Q: A histidine sits on a strand of the target, right where the binder lies against it. What are the two proteins?

A: The target is the bacterial 3-oxoacyl-[acyl-carrier-protein] reductase FabG, an enzyme of fatty acid synthesis, and the binder is a 77-residue minibinder. Every structure and binding outcome here is a prediction from a modelled interface, not a measurement.

Q: The target sequence is: MDAFGRLDFAHNNAGTFAPGLITGLDEAEWHRVIAVNLTGVFLCMKYELPHLIESRGAIVNTSSVWGLIGGAGQSVYTASKHGVAGLTRSAAAEYGPQGVRVNAVGPGPIQTGMAANAPADKIEAVVSRTTMGRVAAASEVGEAVAWLCSSGSSFITGTVLPVDGGCLAS

The starting binder is: SSRILEYPPVRLPGGFRQSKIYDVVEEGNAYVFLYNAEPDEDDVEIARAIAAVLFGVKPEELEVEVRPDRVIIRPRR

The predicted pose of the binder on its target:
């Protein structure tokens, strides 16, 4: 934490991926995704927690539905996001006694700029994973993050909250 | 290529920090960390630590260039 203020809440939102089958995945891509998605979250929490202990604040990490289940062709992403879920639980257990809550969101498909040019069959495949028949707006994930930081979730720590339009319900 | 996921800023009472979403790409002999907002000093130190892992060196052995939307990191020499 720098000299410009206190820290009450943090949202750690690193994300990159490398698709491919395990037998064909370049090891350099494995290391890159782990470094960004998992090591990056660890480092964020390492720097944030001393300040959040003082403020009795909260952390929200960004995991994924792939932090809760697995998918073919997504091995390193899945591993990294499961690792984020594990870090979330460990930090919640470790810092709960000092009043710090640590949770994660597990987003499903989210509307991004890259999706604007996707073929219709790829869009339908993504949408069909939801029971709601659409991808989320980024603001819908942001609202979940805000809630997990707020007093409305004061007894919630150590969880991964799916924001997935029902992907995991069926 | 990879793109940074976009989430809107969250407004809460007190001090709130949303770590900037980033990706890491390899360009030549460097790793380039891409940000959706201007990186601050903490972002740069985290990027340096990640790059140290990726290069297999100590953070002090890295050269860092900061730009408005990215941090470029390469070994000294």
């Amino acid at each position: 934490m720098d000299a410009f203020g206190r820290l009450d809440f943090a949202h750690n939102n690193a994300g990159t991926f490398a698709p491919g089958l395990i037998t064909g995945l370049d090891e350099a891509e494995w290391h890159r995704v782990i470094a960004v998605n998992l090591t990056g979250v660890f480092l964020c929490m390492k720097y944030e927690l001393p300040h959040l202990i003082e403020s009795r604040g909260a952390i929200v990490n960004t995991s994924s539905v792939w932090g809760l289940i697995g998918g073919a062709g997504q091995s390193v992403y899945t591993a990294s996001k499961h690792g984020v879920a594990g870090l979330t639980r460990s930090a919640a257990a470790e810092y709960g006694p000092q009043g710090v809550r640590v949770n994660a969101v597990g987003p499903g498909p989210i509307q991004t700029g890259m999706a604007a040019n996707a073929p219709a069959d790829k869009i339908e495949a993504v949408v069909s994973r939801t029971t709601m028949g659409r991808v989320a707006a980024a603001s819908e994930v942001g609202e979940a993050v805000a809630w997990l930081c707020s007093s409305g979730s004061s007894f919630i720590t150590g969880t991964v909250l799916p924001v997935d339009g029902g992907c995991l319900a069926s | 290529s990879s793109r940074i996921l976009e989430y809107p800023p969250v407004r809460l009472p007190g001090g709130f920090r949303q770590s900037k979403i980033y990706d890491v790409v390899e360009e030549g002999n460097a790793y380039v960390f891409l940000y959706n907002a201007e990186p601050d000093e903490d972002d740069v130190e985290i990027a340096r630590a990640i790059a140290a892992v990726l290069f297999g060196v100590k953070p002090e052995e890295l050269e860092v260039e900061v730009r408005p939307d990215r941090v470029i990191i390469r070994p000294r020499r």

How do they meet?

A: That histidine is the target's His11, on a strand that pairs with the binder's first strand. A binder loop covers the target's Val145 and Ala146, and a binder helix faces the target helix running from Arg32 to Tyr47. Each variant mutates the binder and is compared with the parent, the best design so far.

Q: Does Tyr22→Phe gain or lose affinity?

A: It loses predicted affinity. Tyr22, on the binder's second strand, rests against the target's Ala14 and Val36. The variant has no reliable pose, so the missing hydroxyl may matter, but the contacts do not show how.

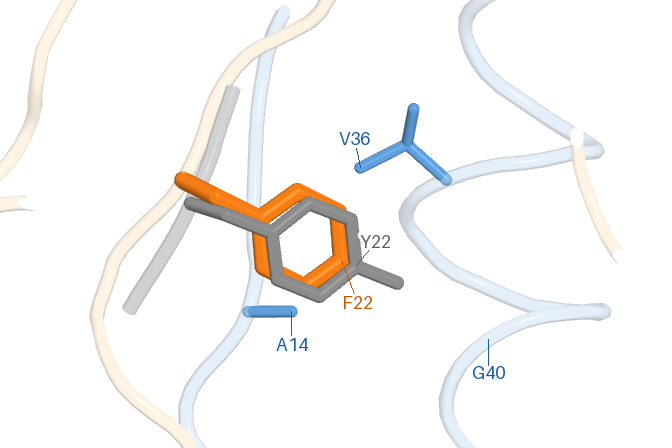
Tyr22→Phe near target Ala14, Val36 and Gly40, with the old side chain gray, the new one orange and target residues blue. The close-ups each come from a single predicted structure, whose polar contacts are dashed; a bond that most other predictions lack is treated as absent in the text.

Q: How do Arg17→Leu and Gln18→Tyr together alter recognition?

A: Predicted recognition worsens. In the paired strand, Arg17 makes backbone hydrogen bonds to the target's Phe9 and His11, while Gln18 hydrogen-bonds to His11 and lies against it. The variant's placement is uncertain, and neither mutation can be blamed alone.

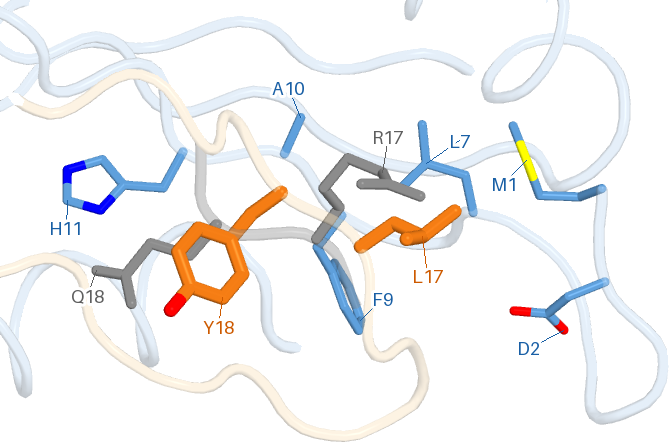
Arg17→Leu and Gln18→Tyr near target Phe9, Ala10 and His11.

Q: Is binding worse or better with Leu12→Phe plus Val24→Tyr?

A: Much worse, by prediction. The loop residue Leu12 nestles among the target's Phe9, Ala146 and Cys149. On the second strand, Val24 touches target Val36, and its backbone bonds to Arg32. No dependable pose emerges, and either aromatic ring may be too bulky.

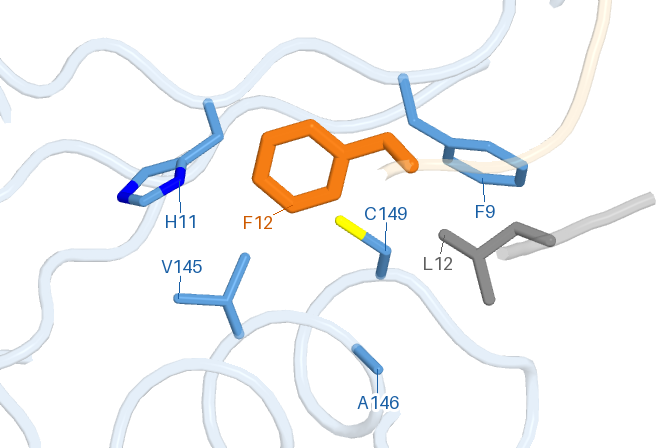
Leu12→Phe, laid onto the parent's pose, near target Phe9, Ala146 and Cys149.

Q: What happens to affinity with Leu54→Arg?

A: It is predicted to fall. Leu54, in the binder's helix, makes a nonpolar contact with the target's Ala35. Arginine would bring positive charge near the target's Arg32, a plausible cost, though the variant's position is too uncertain to confirm it.

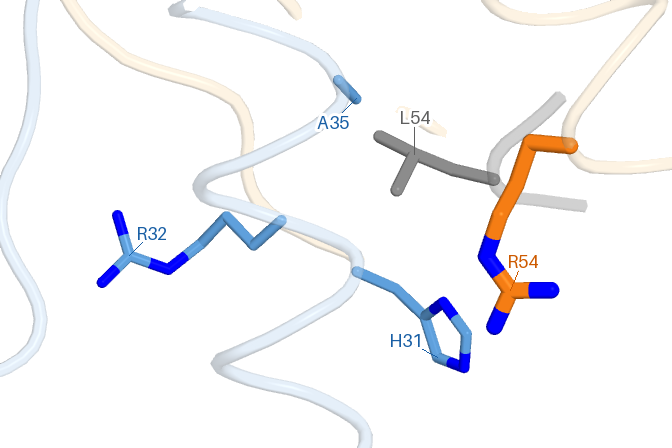
Leu54→Arg near target His31, Arg32 and Ala35.

Q: What does Ile21→Met do to recognition?

A: It worsens in the model. Ile21, in the loop between the binder's strands, only grazes the target's Asn13. The methionine variant gives no trustworthy pose, and so light a contact does not explain the loss.

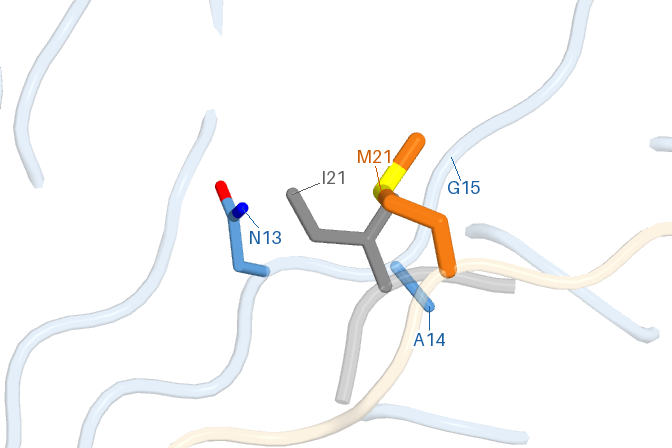
Ile21→Met near target Asn13, Ala14 and Gly15.

Q: Is binding worse or better with Asp42→Val?

A: Much better, as computed, and this variant becomes the parent. Asp42, in the binder's helix, has no lasting contact with the target, whereas valine sits against the target's Tyr47. A small hydrophobic group probably suits this aromatic neighbourhood better than a carboxylate, which is costly to strip of water.

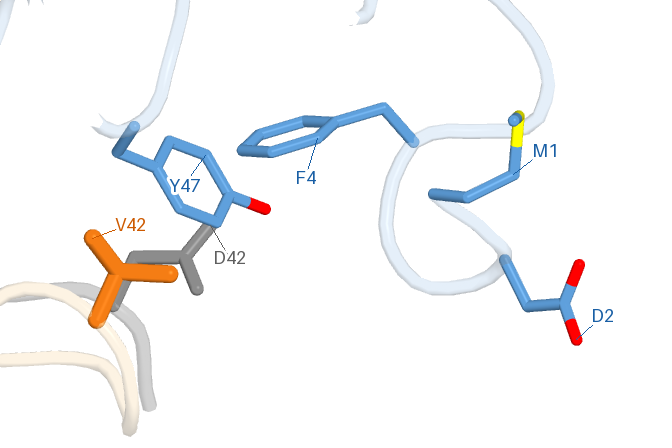
Asp42→Val near target Met1, Phe4 and Tyr47.

Q: Does Arg17→Phe with Tyr22→Asp gain or lose affinity?

A: It loses a great deal of predicted affinity. In the current parent, Arg17 supplements its backbone bonds by lying against the target's Phe4 and forming a salt bridge with Glu48. Phenylalanine cannot make that bridge, and aspartate puts a charge where Tyr22 meets target Ala14 and Val36. Either could contribute, and no clear pose remains.

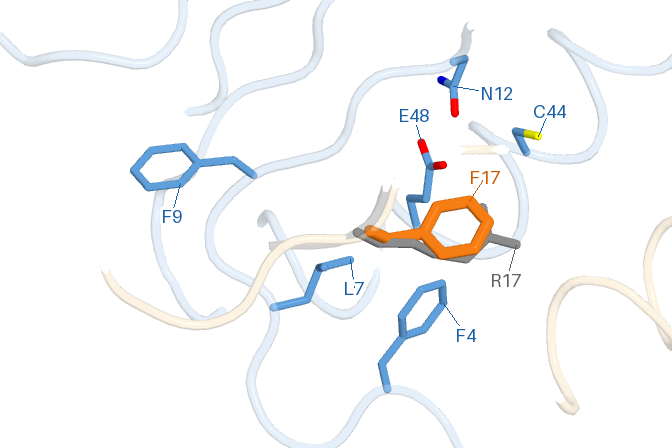
Arg17→Phe near target Phe4, Cys44 and Glu48.

Q: How does Ile46→Val alter recognition?

A: Predicted recognition improves, and the mutation is carried forward. Ile46, in the binder's helix, touches the target's Leu43 and Cys44. Valine keeps both and adds Tyr47, which the binder's Glu45 now reaches too, although binder Leu54 leaves target Ala35. The shorter side chain may let the helix settle toward the tyrosine.

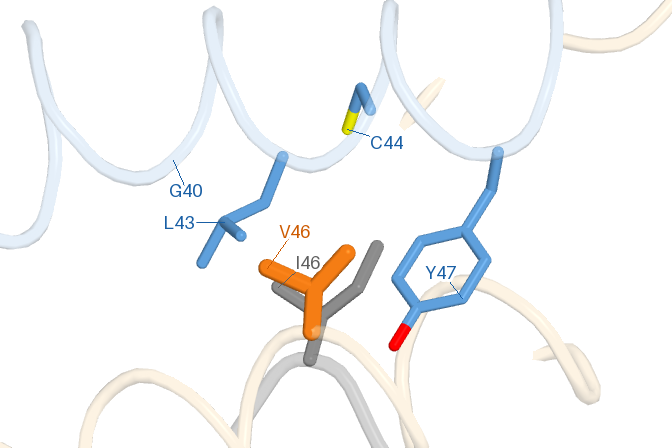
Ile46→Val near target Leu43, Cys44 and Tyr47.

Q: Is binding worse or better with Ile21→Leu?

A: Neither; predicted binding is about the same, so the parent stays. Ile21 now lies against the target's Val36, and leucine trades that for Ala14. The binder's Val24 regains its backbone bond to target Arg32, and Leu54 returns to Ala35. It looks like an even exchange between similar side chains.

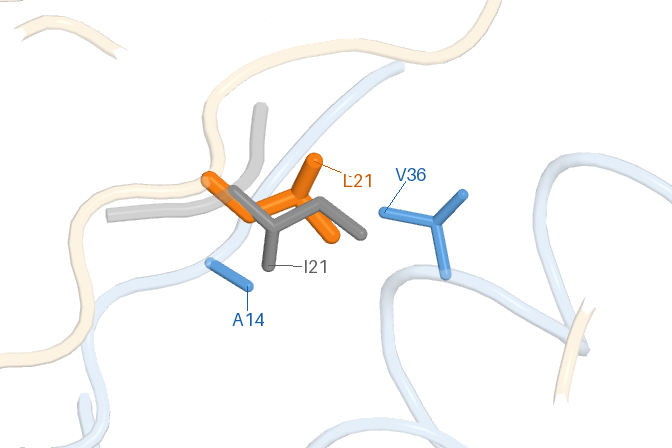
Ile21→Leu near target Ala14 and Val36.

Q: Which way does affinity go with Val42→Phe?

A: Sharply down, in the prediction. Val42 here touches the target's Met1, Phe4 and Tyr47, while phenylalanine swaps Met1 for Cys44. The binder's Ile50 and Leu54 pick up contacts, but its Phe16, Glu41 and Glu45 lose target Ala10, Ala3 and Tyr47, respectively. The large ring probably shifts the helix, so hydrophobicity alone seems insufficient.

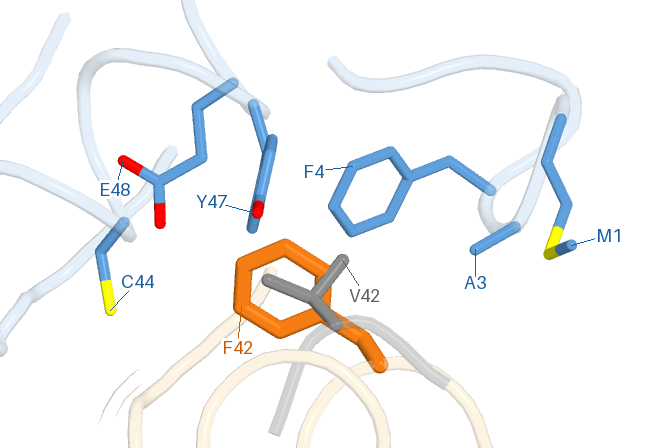
Val42→Phe near target Phe4, Cys44 and Tyr47.

Q: How does Tyr22→Phe affect recognition in this parent?

A: Predicted recognition worsens again. Both rings merely brush the target's Gly15, Thr16 and Val36. Elsewhere, the binder's Tyr7 gains target His11 and Val141, while its Val10 loses Val145 and its Phe16 loses Ala10. The local contacts leave the preference for tyrosine unexplained.

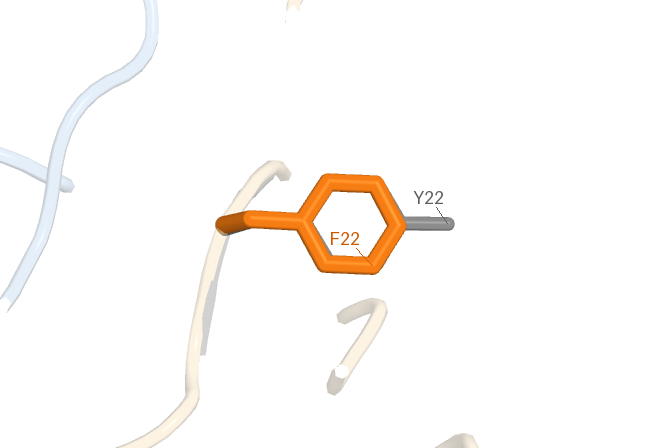
Tyr22→Phe, with no target residue close enough to be drawn.

Q: Is binding worse or better with Arg17→Phe alone?

A: Far worse, by prediction, with no credible pose. This mutation is therefore damaging even with Tyr22 intact. A ring could in principle lie against the target's Phe4, but it cannot replace arginine's salt bridge to target Glu48.

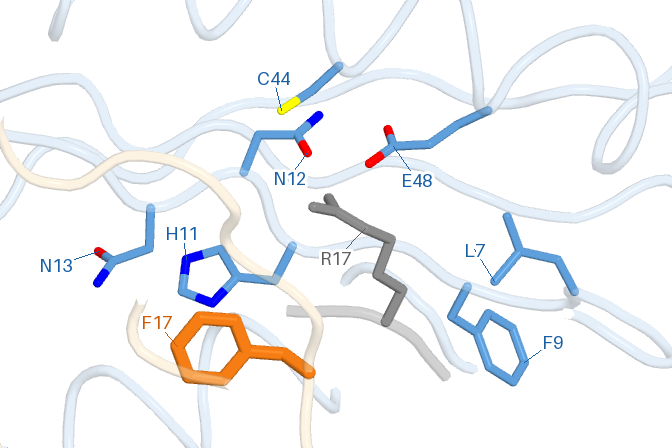
Arg17→Phe, laid onto the parent's pose, near target Phe9, Cys44 and Glu48.

Q: Does Arg17→Ala gain or lose affinity?

A: It loses heavily in the model, and its placement is unresolved. Alanine could still make the backbone bonds and is too small to crowd anything. That suggests arginine's side chain itself matters, through its charge beside the target's Glu48 and its reach toward Phe4.

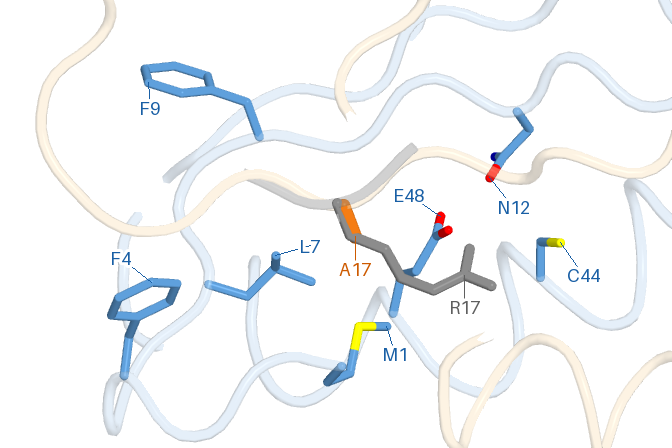
Arg17→Ala near target Phe4, Phe9 and Glu48.

Q: How does Val10→Leu change recognition?

A: Predicted recognition worsens. The binder's loop residue Val10 fits against the target's Gly142, Val145 and Ala146. Leucine loses Ala146, and new contacts from binder Tyr7 to target Val141 and binder Leu54 to target Ala35 do not compensate. This shallow helical surface seems to suit the more compact side chain.

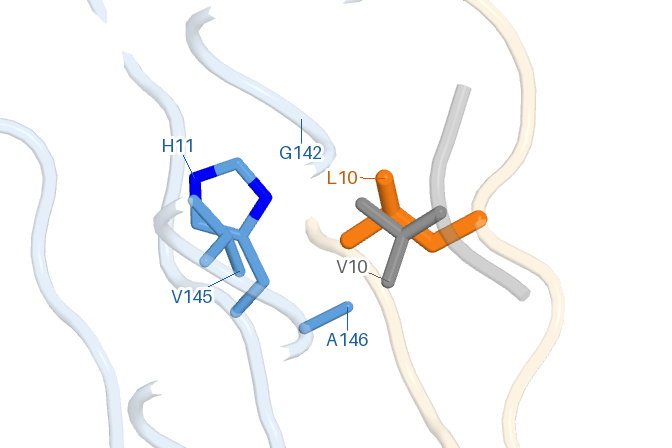
Val10→Leu near target Gly142, Val145 and Ala146.

Q: Is binding worse or better with Lys20→Leu and Ala49→Glu?

A: Better, as modelled, and both enter the parent. The loop residue Lys20 has no stable partner, but leucine meets the target's Asn13. In the helix, glutamate keeps alanine's contact with target Leu43, and also lies against Tyr47 and hydrogen-bonds to it. The binder's Arg17 gains packing with target Leu7, Ala10 and Glu48. Both mutations add contacts, so the credit cannot be divided.

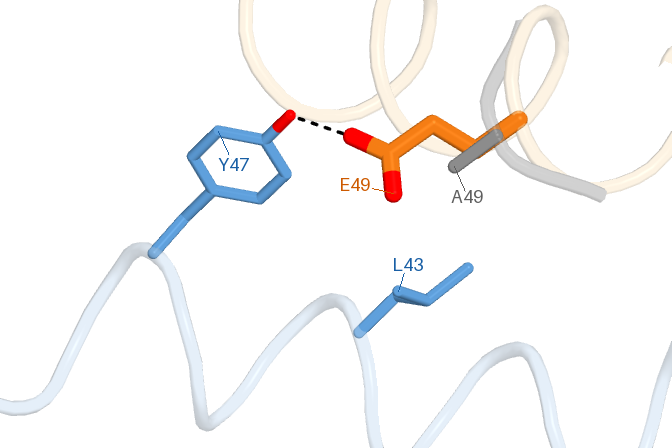
Ala49→Glu near target Leu43 and Tyr47.

Q: Does Ser19→Met gain or lose affinity?

A: It loses predicted affinity. Methionine keeps serine's backbone bonds to the target's His11 and Asn13 and adds contact with Asn12, Ala14 and Cys44. Other binder residues gain contacts too, but Arg17 loses target Leu7 and Ala10, and Ile21 loses Val36. The extra bulk may displace its neighbours along the paired strand.

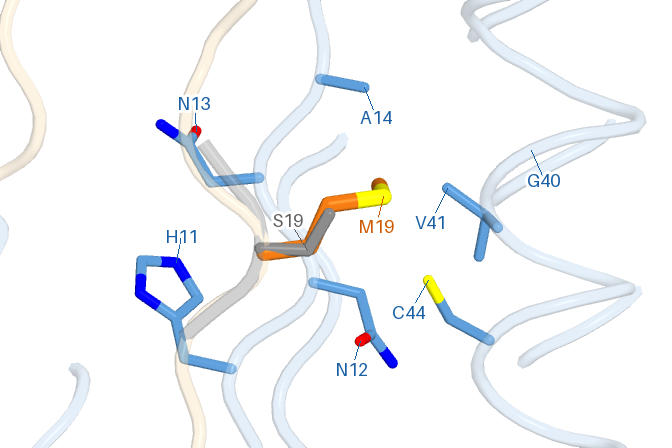
Ser19→Met near target Asn12, Ala14 and Cys44.

Q: How do Gly15→Ile and Glu41→Trp alter recognition?

A: Predicted recognition is much poorer. Gly15, in the loop entering the first strand, bonds through its backbone to the target's Asp8 and Phe9. Glu41 only skims the target's first residues. Isoleucine may resist a backbone shape that glycine allows, but with no settled pose and tryptophan arriving too, the cause stays open.

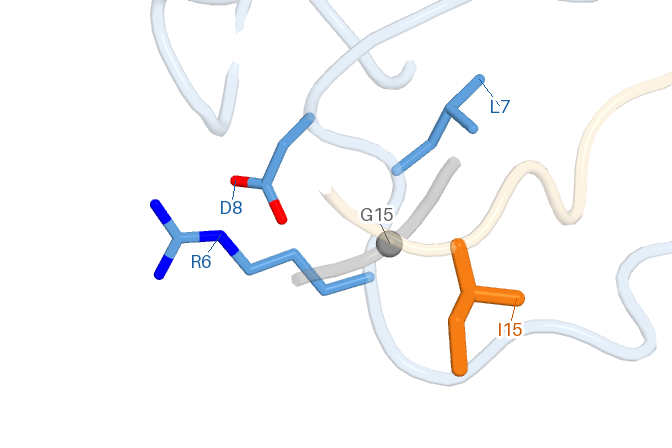
Gly15→Ile, laid onto the parent's pose, near target Arg6, Leu7 and Asp8.

Q: Which design is best overall?

A: The one carrying Lys20→Leu, Asp42→Val, Ile46→Val and Ala49→Glu. Its interface is confidently modelled, and its predicted binding is far better than the starting binder's.

Its sequence is: SSRILEYPPVRLPGGFRQSLIYDVVEEGNAYVFLYNAEPDEVDVEVAREIAAVLFGVKPEELEVEVRPDRVIIRPRR

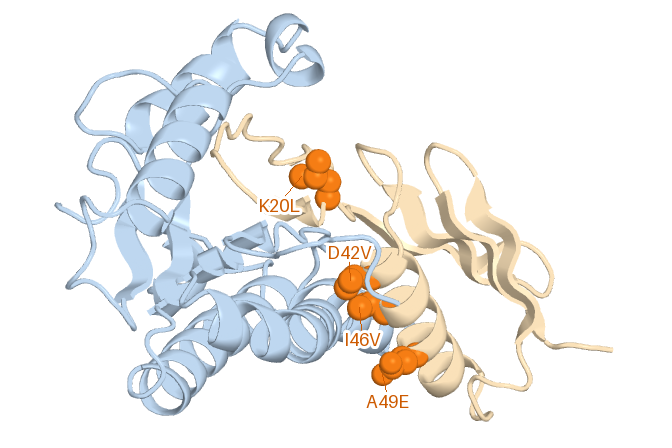
The final complex, with the target pale blue, the binder pale orange and the side chains that differ from the start as orange spheres.

Q: What does this target want from a binder?

A: The predictions favor a strand whose backbone pairs with the target from Asp8 to Asn13. Along that stretch, the binder does best with glycine at 15, glutamine at 18 against target His11, a small serine at 19 and, most clearly, arginine at 17 to meet target Glu48.

On the binder's helix, they favor compact valines at 42 and 46, around the target's Leu43, Cys44 and Tyr47. Glutamate at 49, hydrogen-bonding to that tyrosine, is favored jointly with leucine at 20. The binder's Val10 and Leu12 cover the nonpolar patch around target Ala146, and its Asp23 pairs with target Arg32, though that bridge is untested. Position 21 accepts isoleucine or leucine, and 22 prefers tyrosine for unclear reasons.

The predictions argue against removing Arg17, charge at 42, arginine at 54, methionine at 21 and extra bulk at 10, 19 or 42. Added contacts appear to help only when the rest of the interface can stay well seated.